# Reading an antibody interface on a sulfur carrier protein

The binder covers a helix, a neighboring strand and nearby loops on the molybdopterin synthase sulfur carrier subunit from the TACK group. This surface mixes acidic side chains with a hydrophobic patch and a few basic residues.

Target sequence: MKILVEVYGVLREIMGWKKMTYKVEDGLTVASLLDLILEEYPKARDVILEGGAVKDYVKVLIDGRDFRFIEGLKTKLRDGSVVSIFPPAGGG

Starting antibody Fv: VH: EVQLLESGGGLVQPGGSLRLSCAASGFILSDYRMSWVRQAPGKGLEWVSSILNSFGYSYYADSVKGRFTISRDNSKNTLYLQMNSLRAEDTAVYYCARFTRAIRGSPNGEDVWGQGTTVTVSS VL: QAVLTQPASLSASPGASASLTCTLRSGLKLDGFIIYWYQQKPGSPPQYLLRYYSDSNKQQGSGVPSRFSGSKDASANAGILLISGLQSEDEADYYCMIAKNHGYVFGGGTKLTVL

Computed backbone of the complex, before any changes:
């Protein structure tokens, strides 16, 4: 299946793109997608994660909805899903 | 260079326990999905367990669920497999492996295998 | 019902080509999977050869000769490992693998004999 990943803020500098299509296995979870992304861009780890969890002020939207209001990290993605990742705004 | 070195294999009786270790060098173990794969004598490869790099979620083959536990110690850059309630069919060479799922190539995008450690479960 | 099926053995002459198949179970479509290939010689761990998703999305392992290549046969629902210009050192067991759900699935392996 195809997943569109959109990144914002400092993540654009780390990754070098704004949008990227990921071709992944069917039924991939948010946890597994983030795992794949952080394998490719290790410098994004400290931006997105704290103590093995997504930072409270980081937003991960699945088709515009915060993943925490679906099934969190266990949320399954679908073909054509748009995943948007927003780093913490200001505060550095 | 990237290396994986397994240890902790040996002879154990059915119902016994054993802990395998996999020391990683040349990379940070917690940055990658890590796996255990086994190969029974004269048989093919069988995935046993994986631990995700980002969140520590662990997954197991049905044949080992409830008996085996994968874990890691990031301070020692070491992966573990705790094996309990061992059975004769668990007899195999156990490999530690770094499998990537990355779609785009990277210098760290290649799979890496250890040399293996032998577990024999026999009375 | 195995998820991946490989023929148990295959023989070919030096200098010829060998086409090793990895067939996905009929309930699954190969076009959504990356196919990984490994070579294993007796007494040694498996070694990564290559992976193939599409002609625009594939990777050759470091030091793996270009005579090894991957492809997919959609009509057979199979991944293909092609080894051209066979050499005696290519005699080995060959495994395919896919990532499925949260784990990995290996084929049963093919023993390639170079006569």

H: and L: mark the binder's heavy and light chains, and target residues have no prefix. Numbering is sequential along each chain. All structures and binding effects here are computed predictions, not measurements. Each step is compared with the reference, the best design so far.

## Step 1

Could H:S54A, H:Y57F and H:S58T cost the binder some of its grip?

Prediction: No, the grip tightens, and this becomes the reference.

In CDR-H2, H:Ala54 gives up serine's hydrogen bonding to Asp35. H:Phe57 still rests against Ala31 and Leu73, nonpolar partners that plausibly need no hydroxyl. Position 58 makes no lasting contact, and H:Arg104 loses its Glu40 salt bridge, so the contacts leave the gain largely unexplained.

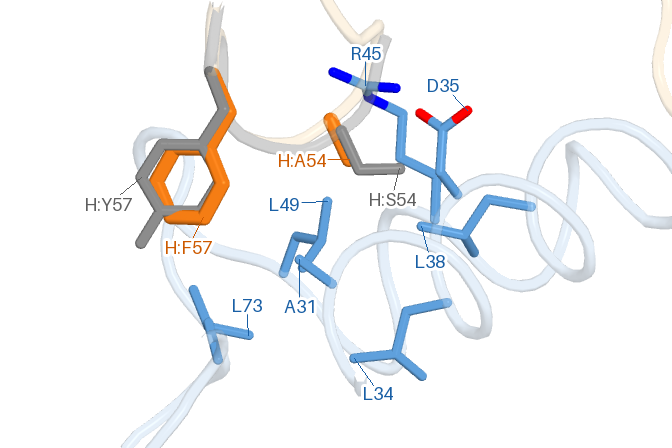
H:S54A and H:Y57F near Ala31, Asp35 and Leu73, with old side chains gray, new ones orange and target residues blue. Throughout, dashed lines are the polar contacts of just the one model drawn; the text counts only contacts that most of the models share.

## Step 2

Do H:R101Y, H:A102N and L:A99N leave affinity intact?

Prediction: No, affinity drops sharply.

The variant has no reliable pose. In the reference's CDR-H3, H:Arg101 pairs with Glu25 and H:Ala102 lies against Glu40. Tyrosine cannot supply that salt bridge, which is one possible cause.

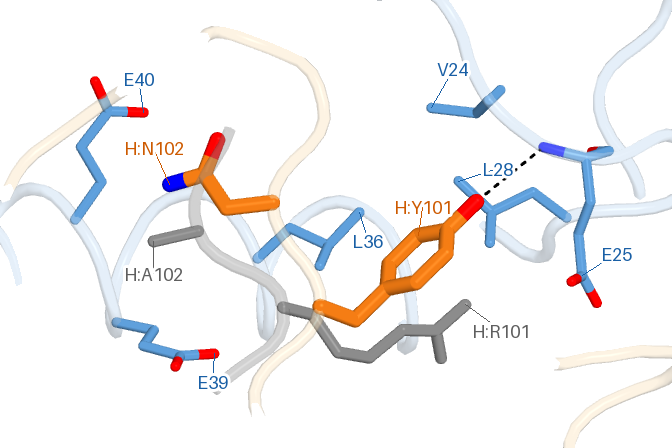
H:R101Y and H:A102N near Glu25, Glu39 and Glu40.

## Step 3

Is binding enhanced by H:F55V, H:T100R and H:R101G?

Prediction: No, it is greatly diminished.

No dependable complex emerges. H:Phe55 normally covers a hydrophobic patch including Ala31, Leu34, Leu49, Val54 and Leu73, probably too broad for valine. The other replacements remove H:Thr100, which hydrogen-bonds to Glu39, and the charge facing Glu25.

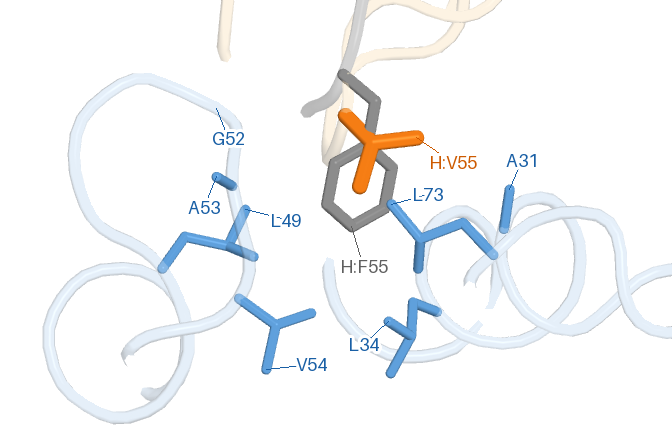
H:F55V near Leu34, Leu49 and Leu73.

## Step 4

Where do H:L52G, H:R104H and L:H102N belong: stronger binder, weaker binder or no change?

Prediction: Stronger binder, and the new reference.

H:His104 keeps arginine's contacts with Met20 and Thr21 and leans on Tyr22. In CDR-L3, L:Asn102 retains the Ser32 hydrogen bond and trades Thr29 packing for a backbone hydrogen bond to Glu25. H:Gly52 largely withdraws from Asp35. Any of the three could contribute.

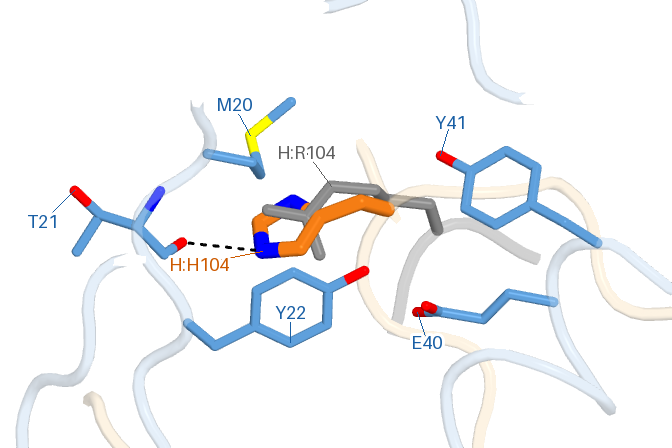
H:R104H near Met20, Thr21 and Tyr22.

## Step 5

Should H:S106G with L:G32D be avoided?

Prediction: Not necessarily; the pair is about neutral, and the reference stays.

H:Gly106 gains a backbone hydrogen bond to Glu40, and L:Asp32 a salt bridge with Lys23. CDR-H2 meanwhile loses contacts with Asp35 and Ala53, perhaps cancelling the benefit.

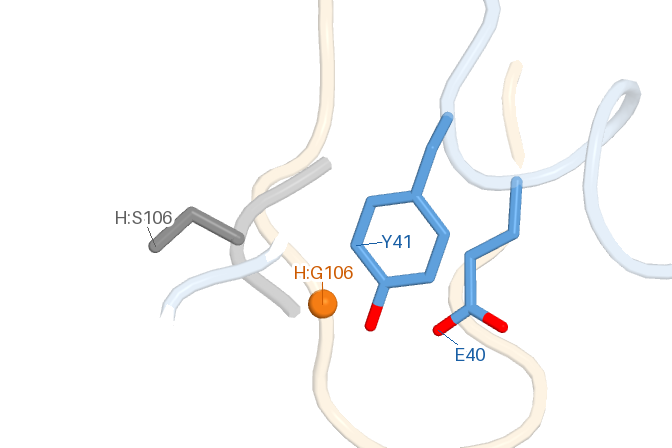
H:S106G near Glu40 and Tyr41, with the old binder overlaid on the new pose.

## Step 6

Do H:G105D, L:Y53I and L:N101D make this a weaker binder?

Prediction: Yes, weaker.

L:Ile53 touches Lys23 but lacks tyrosine's hydrogen bond to its backbone, and L:Asp101 loses the backbone hydrogen bond to Glu25. H:Asp105 only grazes Met20. Two added carboxylates may also suit this acidic surface poorly.

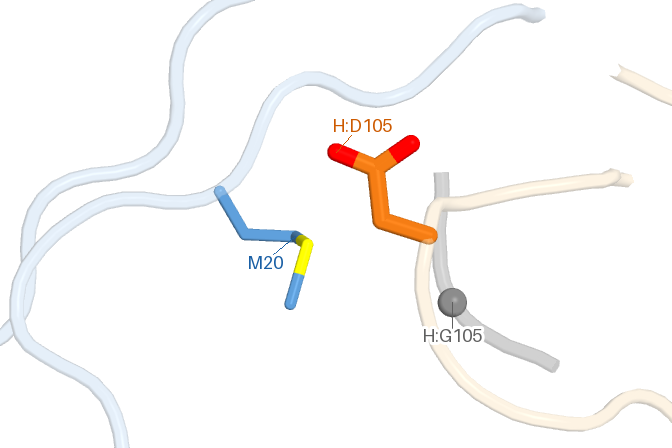
H:G105D near Met20, with the old binder overlaid on the new pose.

## Step 7

Could H:F55Y, H:Y59W and H:R101S loosen the binder's grip?

Prediction: Yes, severely.

The binder finds no convincing placement. Serine removes the charge facing Glu25, H:Tyr55 would bring a hydroxyl to the hydrophobic patch, and H:Tyr59, a hydrogen-bond partner of Ser32, is gone. Their effects cannot be separated.

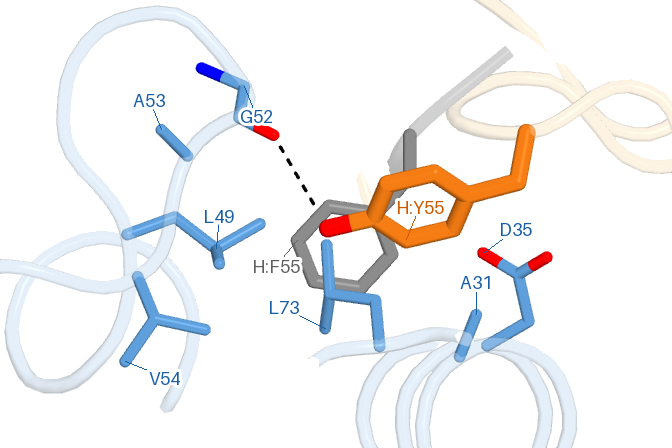
H:F55Y near Ala31, Leu49 and Val54.

## Step 8

Does affinity survive H:Y59W, L:D31N and L:N101D intact?

Prediction: No, affinity drops.

H:Trp59 loses the Ser32 hydrogen bond, and neutral L:Asn31 loses a salt bridge with Lys23. L:Asp101 shifts its backbone hydrogen bond from Glu25 to Asp26. New heavy-chain contacts with the helix apparently fail to compensate.

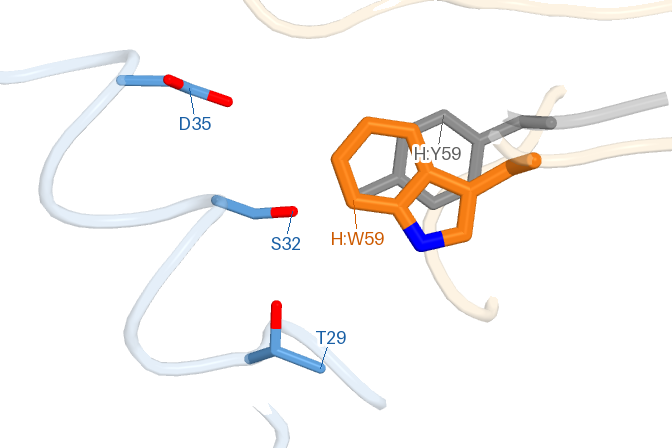
H:Y59W near Thr29, Ser32 and Asp35.

## Step 9

Is binding enhanced by H:I103N, H:H104W and H:G105Y?

Prediction: No, it is much diminished.

H:Trp104 loses histidine's hold on Met20, Thr21, Tyr22 and Glu40, although H:Tyr105 now reaches Met20 and H:Asn103 contacts Tyr22 and Glu40. Two bulky rings, one replacing a flexible glycine, may distort this part of CDR-H3.

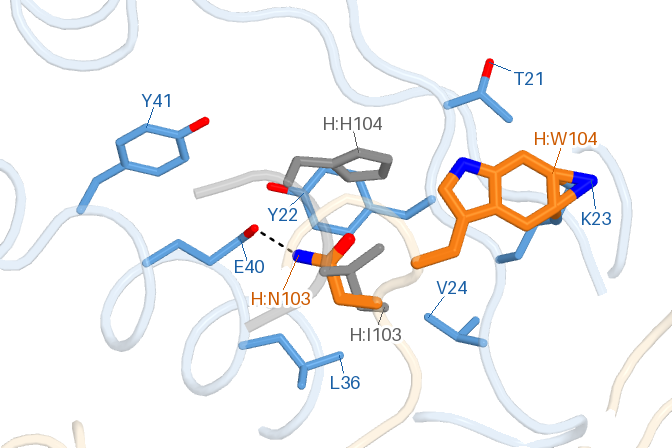
H:I103N and H:H104W near Thr21, Tyr22 and Glu40.

## Step 10

Which bin fits H:G109R with L:I34Y: stronger, weaker or unchanged?

Prediction: Much stronger, and this becomes the reference.

Direct contacts explain little: H:Arg109, like the glycine before it, has no stable target partner, and L:Tyr34 merely brushes Lys23. The larger side chains might support neighboring loops. Elsewhere, packing appears between H:Tyr32 and Glu39, H:Arg101 and Leu36, and H:His104 and Glu40, while hydrogen bonds to Glu39 and Thr21 disappear.

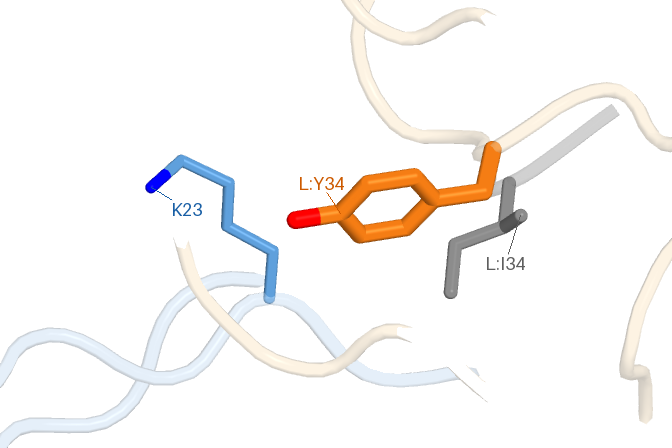
L:I34Y near Lys23, with the old binder overlaid on the new pose.

## Step 11

Should the combination of H:N53T, L:N57K and L:N101D be avoided?

Prediction: Yes, binding drops steeply.

H:Thr53 stays on Asp35 and adds a hydrogen bond to Arg45. However, L:Lys57 meets Lys23 and L:Asp101 sits near Asp26, both potentially repulsive pairings. Neighboring L:Asn102 also loses hydrogen bonds to Glu25 and Thr29.

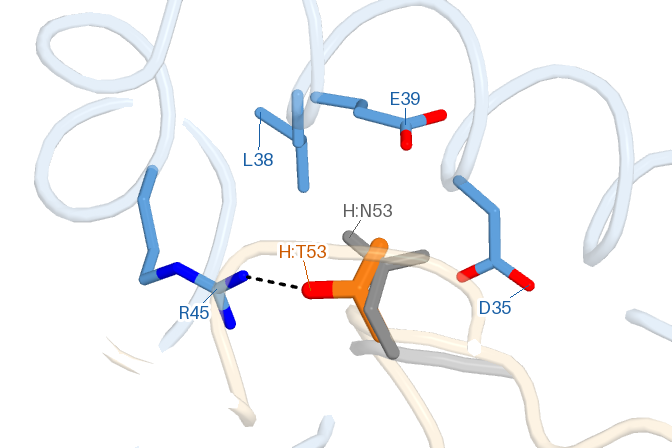
H:N53T near Asp35 and Arg45.

## Step 12

Do L:Y34H and L:G103Y weaken the binder?

Prediction: Yes, greatly.

L:His34 loses tyrosine's faint contact with Lys23. L:Tyr103 settles against Glu25, but L:Asn102 loses hydrogen bonds to Glu25, Gly27 and Thr29. Glycine may permit the CDR-L3 shape those bonds require.

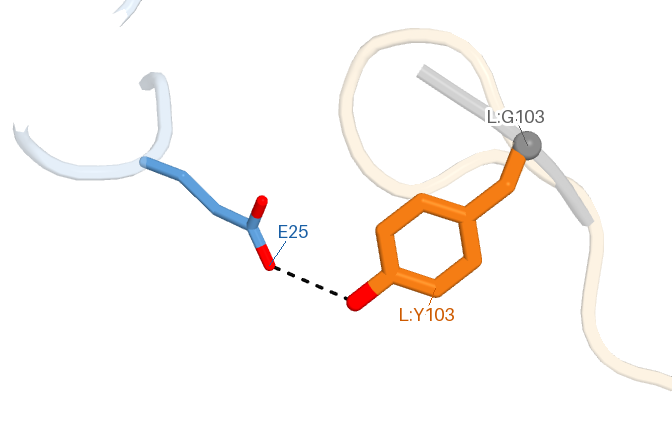
L:G103Y near Glu25, with the old binder overlaid on the new pose.

## Step 13

Could H:G52D, H:S106A and L:N102P cost the binder some grip?

Prediction: Yes, a great deal.

Proline has neither a backbone NH nor a polar side chain, and L:Pro102 loses the whole network with Glu25, Gly27, Thr29 and Ser32. H:Asp52 places negative charge beside Asp35. These changes seem to outweigh H:Ala106's closer contact with Glu40.

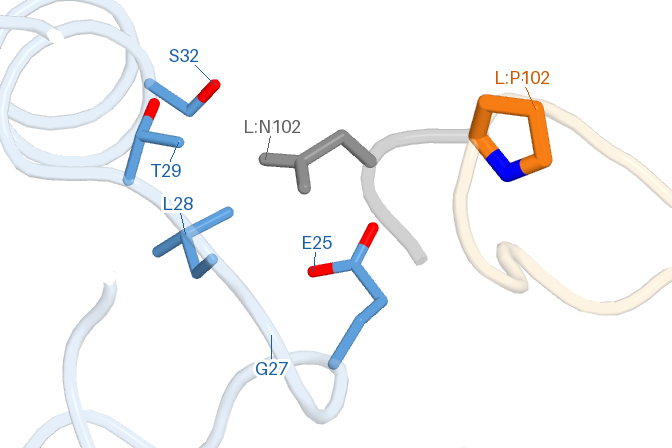
L:N102P near Glu25, Gly27, Thr29 and Ser32.

## Step 14

Do H:R101Q, L:G32A and L:N101M preserve affinity?

Prediction: No, affinity falls sharply.

The pose becomes uncertain. Both light-chain positions only skim the target in the reference, so suspicion falls on H:Gln101, which is polar but lacks arginine's charge for Glu25.

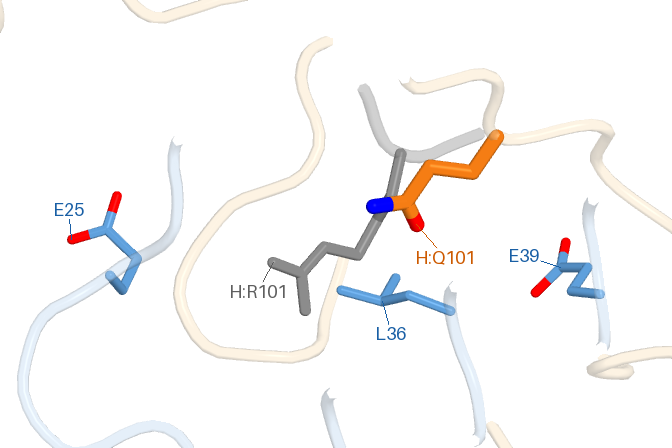
H:R101Q near Glu25, Leu36 and Glu39.

## Step 15

Is binding enhanced by H:D31T with H:F55E?

Prediction: No, it is severely diminished.

No trustworthy pose is found. H:Asp31 in CDR-H1 has only marginal contact with Glu39, so the likelier problem is exchanging the ring on the hydrophobic patch for a carboxylate, which is costly to bury.

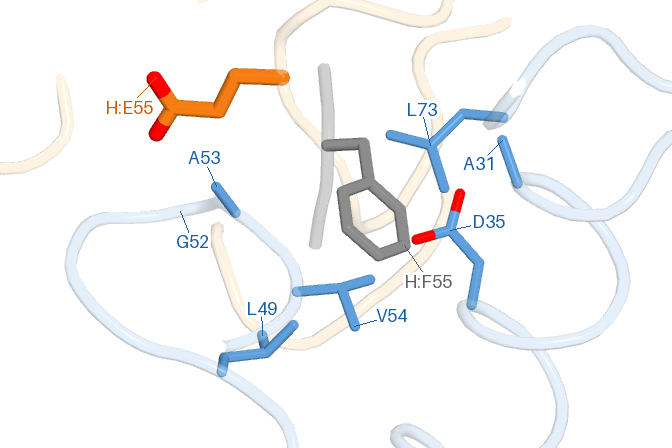
H:F55E near Leu49, Val54 and Leu73, with the variant overlaid on the earlier pose.

## Step 16

Do H:G52A, H:F55W and L:N101L sort as stronger, weaker or unchanged?

Prediction: Far weaker.

This variant also lacks a settled pose. Tryptophan is aromatic but may be too large for H:Phe55's site. Added nonpolar bulk near Asp35 from H:Ala52, or near Glu25 and Asp26 from L:Leu101, could also matter.

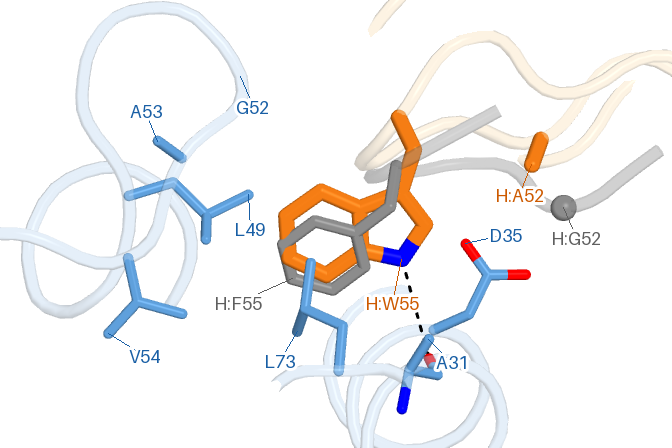
H:F55W and H:G52A near Asp35, Leu49 and Leu73.

## What this target wants

The best design comes from step 10 and is predicted to bind far better than the start. It carries H:L52G, H:S54A, H:Y57F, H:S58T, H:R104H, H:G109R, L:I34Y and L:H102N.

Final sequence: VH: EVQLLESGGGLVQPGGSLRLSCAASGFILSDYRMSWVRQAPGKGLEWVSSIGNAFGFTYYADSVKGRFTISRDNSKNTLYLQMNSLRAEDTAVYYCARFTRAIHGSPNREDVWGQGTTVTVSS VL: QAVLTQPASLSASPGASASLTCTLRSGLKLDGFYIYWYQQKPGSPPQYLLRYYSDSNKQQGSGVPSRFSGSKDASANAGILLISGLQSEDEADYYCMIAKNNGYVFGGGTKLTVL

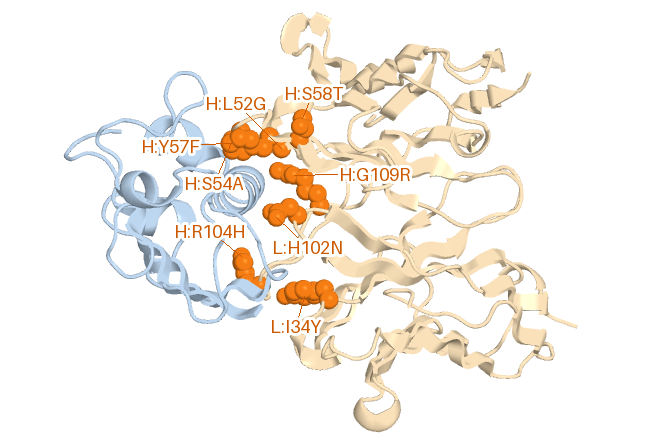
The final complex, with the target pale blue, the binder pale orange and changed side chains as orange spheres.

The predictions favor two anchors: H:Phe55 on the hydrophobic patch, flanked by H:Phe57, and positively charged H:Arg101 against Glu25. Every variant replacing either anchor loses a reliable pose, though none changes it alone.

Around them, the favored design sets nonpolar H:Ile103 against Tyr22, Val24 and Leu36, and the compact ring of H:His104 against Met20, Tyr22 and Glu40. Hydrogen bonds run from H:Asn53 to Asp35, from H:Tyr59 to Ser32, and from L:Asn102 to Ser32 and the Glu25 loop. H:Arg109 and L:Tyr34 are worth keeping together despite their sparse contacts.

The predictions argue against resizing or charging H:Phe55, neutralizing H:Arg101, adding acids beside Asp26 or Asp35, and introducing proline or bulky rings that disturb the hydrogen bonds of either CDR3 loop.